Designing a minibinder for an Aeromonas DUF4864 protein

The target is a DUF4864 domain-containing protein from Aeromonas, or possibly one domain of it. Its site combines hydrophobic side chains from strands and helices with several loops, including a proline-rich tail.

Target sequence: MQKLGLITSLLLMNVATAQAEAQVLFGRLASTPVQQFNQQIRQASTAQQSWVNDYREVALRFVGHSDIPSRIQAQQLDNDLVLSVALDGTKSDMIYILTLFRSNNLWQMRQAEMGWRCQGQSTFTPVPCP

Starting binder, 87 residues: NALIDDQEQLIAESDAVLANPNATDEELLRYMKRIHEIFKRVVRLRAGLSPADAARVDELVSQLKANFFQLASRVANPGLIVKAFLD

Folding the sequences together gives this model.
């Protein structure tokens, strides 16, 4: 039988509260597509493809839409490079927040988040606009 | 009512898709689009619902948002999400 006392309940409530606030603006992709992309980077590096060396090209390759004008801003956060990839649409904007790190002299993705900004709104939402 | 029924059905169907490890990007995106259409209906219809129905609709929207994320997270080519939902 579980021995979960008052302390365990308090810890669970604190974790749930923090996670709920973190999910208000953006949704996090599961690890599988992120790790599949990291494998693509490693394969492309072995094939000596130059795009793996430029974090802007890495970001555009991940979102898969080089035809749409995008604005990429980078911010160093500790040992990570956090990229915001803003994609401007006609009725809404999308953003990807990509957290990259350097491993074995290659860019690798730690996590990816996405969000939408709806017409007339200043904030992002983790689901598409109604 | 019809909106609540459609929400419950779509939750059940998208749950089944999520349980299928072989679901294709096309299938995942199809259900994401159906969920998006529900969000549009909720915006149009919610203000006219009874308090009880509005509360139920909100509860189901929360579950549909979770399912949308799980579907989106499995899409192997994230650019398809951009193509489907930016415009």

The target's strands supply Leu87, Met94, Tyr96, Met114 and Trp116, its helices supply Thr32, Pro33, Phe62 and Val63, and the tail runs from Pro126 to Pro130. Every structure here, and every gain, loss or tie, is estimated by computation and not measured. Each mutant is compared with the parent sequence, the best design up to that point.

What happens with F85I+D87E? Binder Phe85, in helix 4, rests against target Trp116 and Pro128, while the binder's terminal Asp87 touches target Gly89 and hydrogen-bonds to Thr90. Predicted affinity falls. The model cannot place this mutant reliably, so the cost could come from the lost ring, the longer acid or both.

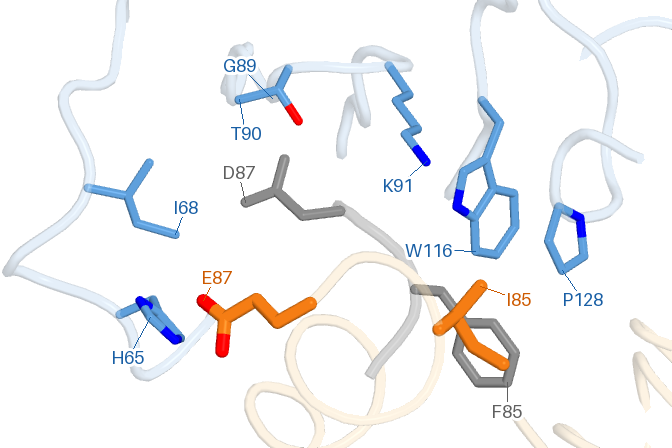
F85I+D87E overlaid on the parent pose near target Thr90, Trp116 and Pro128, with old side chains gray, new ones orange and target residues blue. These views use one predicted model apiece and draw its polar contacts as dashes; some don't hold up in repeat predictions, and the text doesn't count them.

How about A72F+D87R? Ala72, in binder helix 3, grazes target Leu29 and Met114, and Asp87 holds the target loop at Gly89 and Thr90. This mutant ranks worse. With no trustworthy structure, we cannot separate the added bulk from the reversed charge.

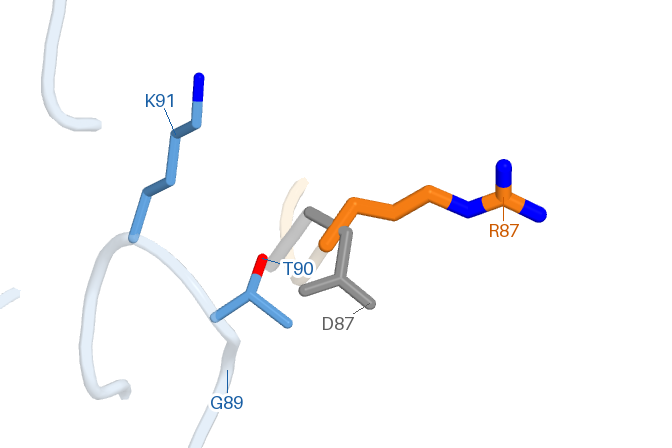
D87R beside target Gly89, Thr90 and Lys91.

What would you expect from K65F+I81L? Lys65 of binder helix 3 lies against target Val127, and Ile81 of helix 4 against target Met114 and Trp116. The pair is computed to be unfavorable. Its placement is uncertain, and neither mutation can be singled out.

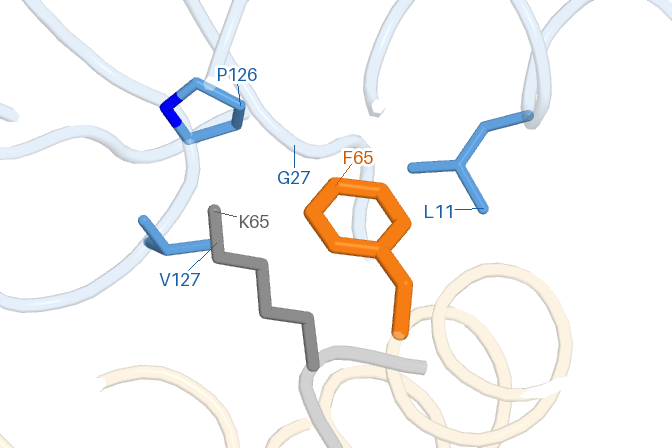
K65F with target Leu11, Gly27, Pro126 and Val127.

Turning to binder helix 2, what does H36W+V43L do? His36 touches target Pro128 and hydrogen-bonds to the Cys129 backbone, while Val43 meets target Pro130. By the model, the mutant is less likely to bind. No dependable arrangement emerges, although two larger side chains might crowd the target's tail.

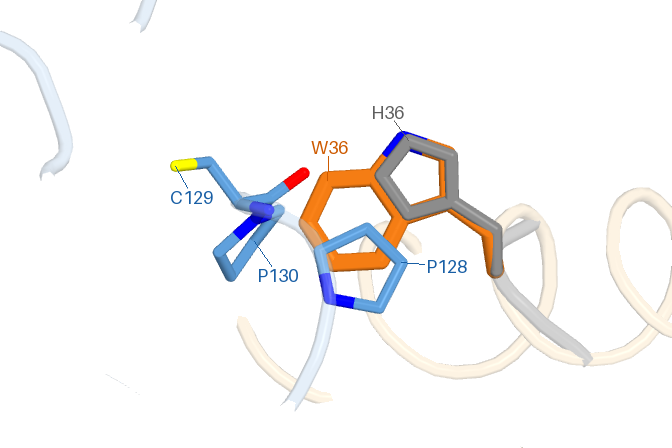
H36W overlaid on the parent pose beside target Pro128, Cys129 and Pro130.

And S73Y by itself? Ser73, in binder helix 3, sits against target Leu29 and Ala30. The modelled interaction gets weaker. There are no reliable new contacts to inspect, but this loop may pass too close to admit a larger residue.

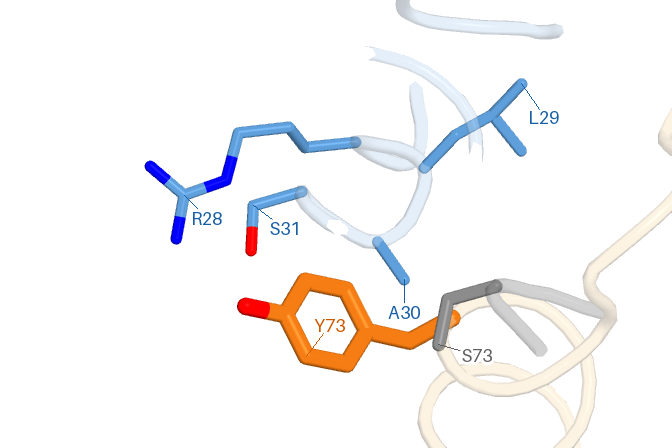
S73Y next to target Arg28, Leu29, Ala30 and Ser31.

What follows from H36S, replacing the binder histidine that meets target Pro128 and Cys129? Predicted affinity is about the same, and the parent sequence stays. Serine only brushes Pro128 and loses the Cys129 bond. Elsewhere, binder Phe69 reaches target Met114, binder Ser73 trades target Leu29 for a bond to the Ala30 backbone, and binder Pro78 releases target Phe62 and Tyr96. These shifts may cancel out.

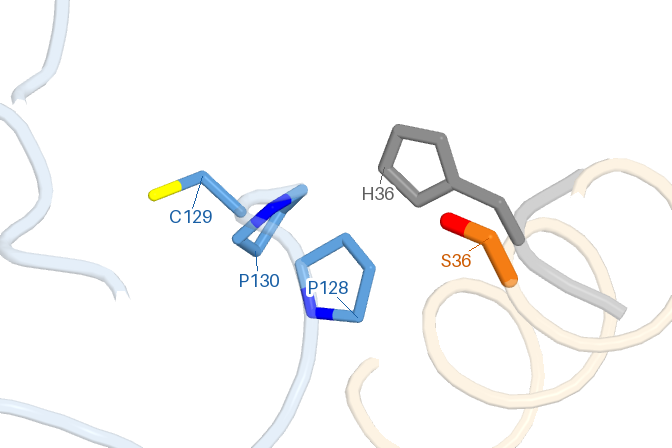
H36S beside target Pro128, Cys129 and Pro130.

How does S73T fare? It adds one methyl group to the binder serine facing target Leu29 and Ala30. The mutant ranks worse, and its position on the target is unresolved. Since threonine and tyrosine both retain a hydroxyl, serine's small size is probably what suits this spot.

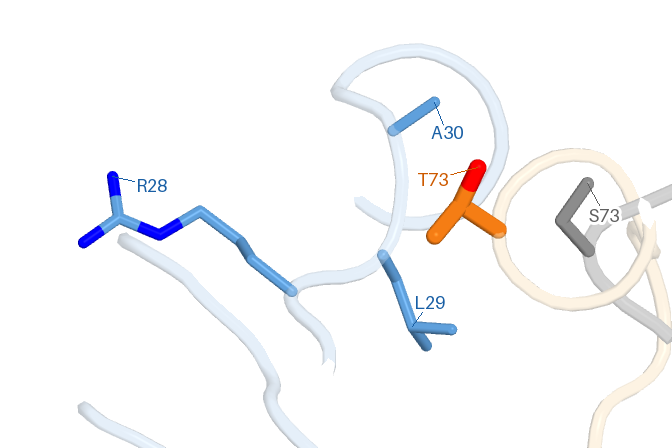
S73T near target Arg28, Leu29 and Ala30.

What about V82T? Val82, in binder helix 4, nestles among target His65, Leu87, Met94 and Tyr96. Predicted affinity rises sharply, and this mutant becomes the parent sequence. Thr82 hydrogen-bonds to the backbone of target Val63 and to Tyr96. Threonine has nearly valine's shape, with a hydroxyl replacing a methyl, so it likely satisfies polar partners at the edge of this hydrophobic patch without needing more room.

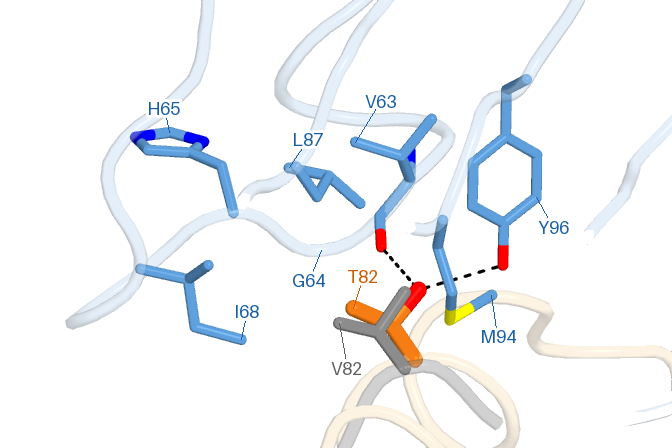
V82T among target Val63, His65, Leu87, Met94 and Tyr96.

Where does F68V land? Phe68, in binder helix 3, now contacts target Trp116, Val127 and Pro128. The mutant ranks about level and is not kept. Valine retains Val127 and Pro128 but loses Trp116, and other contacts shift, including loss of the backbone bond from binder Phe85 to Trp116. The ring appears dispensable here.

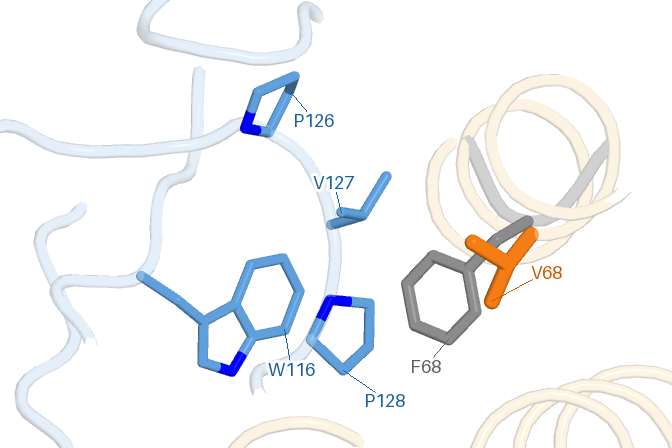
F68V with target Trp116, Val127 and Pro128.

What does K65I do to the design, given that binder Lys65 leans on target Val127? The modelled interaction gets much weaker. Ile65 contacts target Leu11 instead. Lysine's flexible chain can lie along a nonpolar surface while its charge stays in water, which a short, branched hydrophobic residue may be unable to imitate.

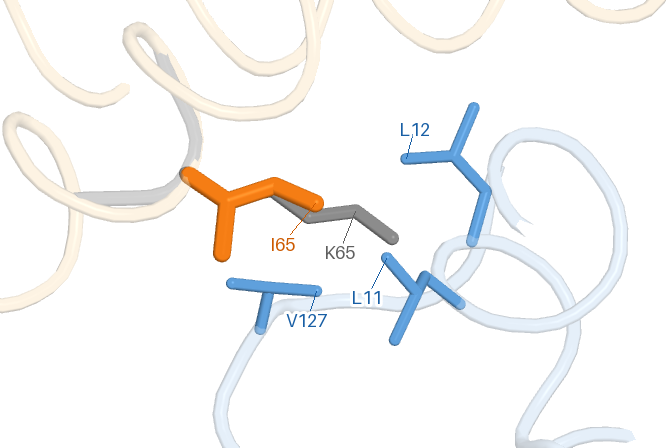
K65I near target Leu11, Leu12 and Val127, with the old binder overlaid on the new pose.

How would you rank A76L+P78A? Ala76, in a binder loop, skims target Pro33 and Gln36. Pro78, in binder helix 4, touches target Leu29 and Phe62, and its backbone hydrogen-bonds to Tyr96. The pair is computed to be strongly unfavorable. No convincing complex is found, so this mutant alone cannot tell us which mutation matters.

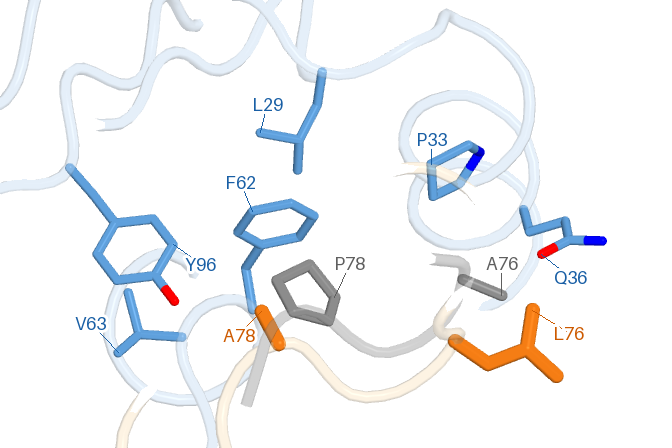
A76L+P78A with target Leu29, Pro33, Gln36, Phe62 and Tyr96.

What comes of T82M, at the binder threonine bonded to target Val63 and Tyr96? Predicted affinity falls steeply. Methionine lies against target Leu87, Met94 and Tyr96 and bonds to Tyr96 through its backbone, but the Val63 bond is gone. As with valine, hydrophobic contact seems a poor substitute for the hydroxyl.

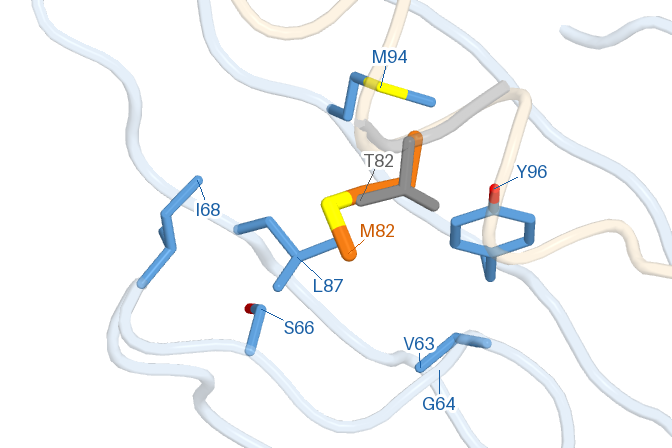
T82M among target Val63, Leu87, Met94 and Tyr96.

What does D87R do alone? In this parent sequence, binder Asp87 touches target Lys91 and hydrogen-bonds to the Thr90 side chain and the backbone of Thr90, Lys91 and Ser92. The ranking hardly moves, and aspartate stays. Arg87 bonds backbone to backbone with Thr90 and Lys91, which needs no particular side chain. That casts suspicion on A72F in the earlier pair, although the parent sequence differed.

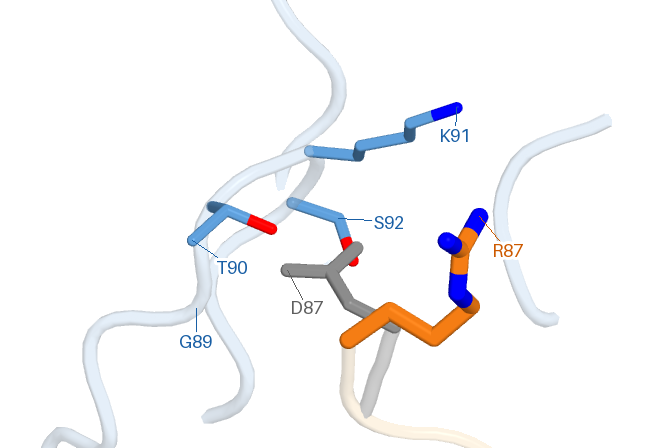
D87R beside target Gly89, Thr90, Lys91 and Ser92.

And F39V+I81V? Phe39, in binder helix 2, touches target Val127, while binder Ile81 meets target Met114 and Trp116. The modelled interaction is essentially unchanged, so neither mutation is carried forward. Val39 has no lasting target contact, whereas Val81 keeps both partners, which may be why the trimming is tolerated.

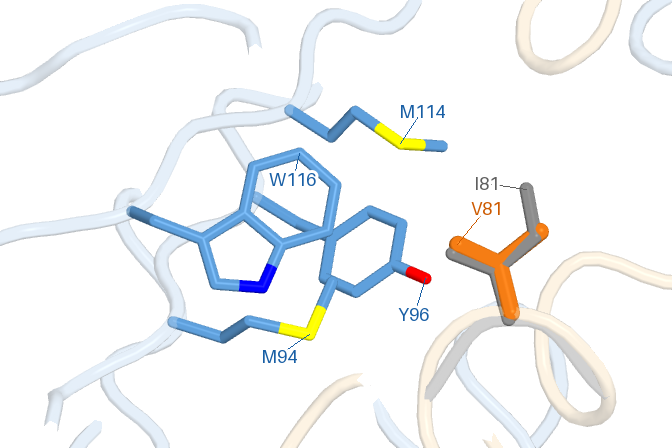
I81V facing target Met94, Tyr96, Met114 and Trp116.

What happens with I81W, at that same binder contact with target Met114 and Trp116? The mutant is far less likely to bind, by the model. Trp81 touches target Met94 and Met114 but leaves Trp116. Binder Lys83 and Leu86 gain contacts, yet binder Pro78 loses target Leu29 and its bond to Tyr96. The large ring probably pushes helix 4 out of its seat.

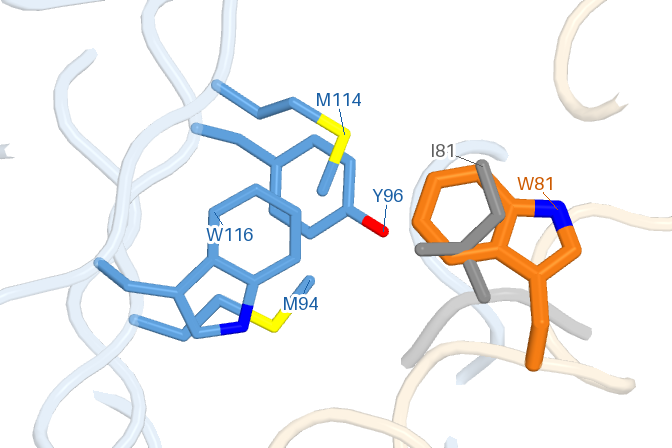
I81W facing target Met94, Tyr96, Met114 and Trp116.

How does A76L behave alone, where the binder's alanine lightly touches target Pro33 and Gln36? It ranks far better and joins V82T in the parent sequence. Leu76 settles against target Thr32 and Pro33, plausibly covering helix surface that alanine cannot reach. This points to P78A as the liability in the earlier pair, perhaps because proline both contacts the target and stiffens helix 4's entry.

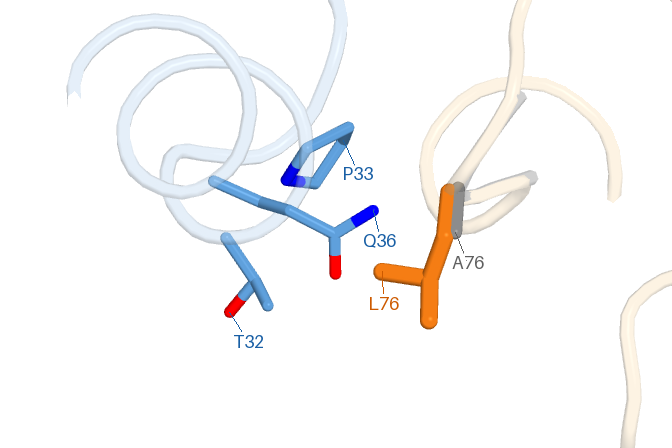
A76L against target Thr32, Pro33 and Gln36.

What would G79R change? Gly79, in binder helix 4, is just within reach of target Phe62, Val63 and Gly64. The mutation is computed to be neutral and is left behind. Arginine makes the same glancing contacts, suggesting that its side chain points mostly into solvent.

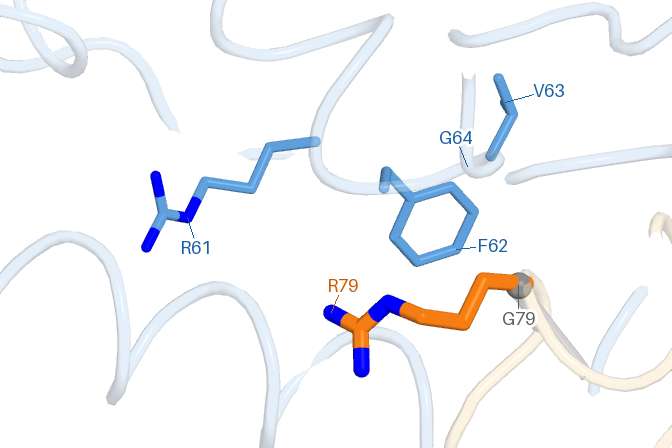
G79R near target Arg61, Phe62, Val63 and Gly64.

What do you predict for F39R+F69V? Binder Phe39 now rests on target Val127 and Pro130, and Phe69, in binder helix 3, on target Gly27. Predicted affinity rises, and both mutations enter the parent sequence. Arg39 keeps both contacts and adds a hydrogen bond to the target's Pro128 backbone, while Val69 touches target Pro126. Binder His36 loses its bond to target Cys129. Arginine may help by pairing a nonpolar stem with a polar tip, but neither mutation is tested alone.

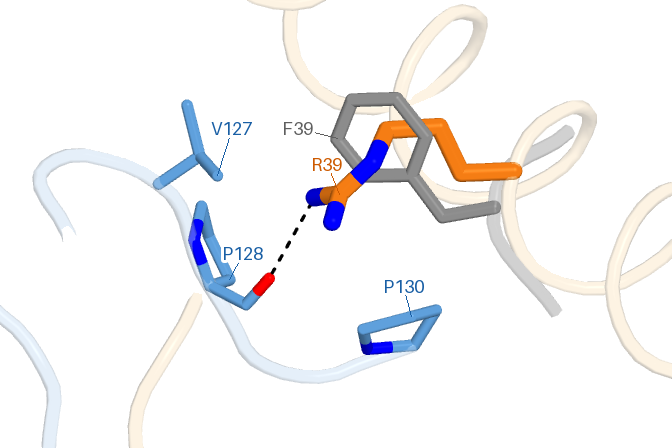
F39R along target Val127, Pro128 and Pro130.

The best design overall carries F39R+F69V+A76L+V82T. It ranks far better than the start, and its interface is predicted with confidence.

Final sequence: NALIDDQEQLIAESDAVLANPNATDEELLRYMKRIHEIRKRVVRLRAGLSPADAARVDELVSQLKANFVQLASRVLNPGLITKAFLD

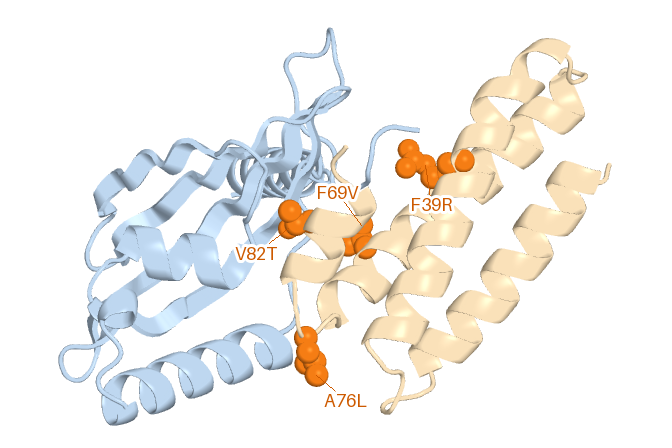
The whole final complex, with the target pale blue, the binder pale orange and side chains that differ from the start as orange spheres.

So what does this target want from a binder? The predictions most clearly favor threonine at binder position 82, bonding to target Val63 and Tyr96, and leucine at 76, covering target Thr32 and Pro33. Around them, they favor a modest branched side chain at 81 against target Met114 and Trp116, a small serine at 73, and probably proline at 78. Along the target's tail they favor binder Lys65, and Arg39 together with Val69. Binder Phe85 and Leu86 add hydrophobic contact with the target's strands, though neither is tested alone.

The model tolerates the single mutations tried at binder positions 36, 68, 79 and 87, without gain. It argues against enlarging Ser73, placing tryptophan at 81, or putting hydrophobic residues at 65 or 82. Overall, the predictions favor side chains sized to the available space, with polar groups where the target offers a hydrogen-bond partner.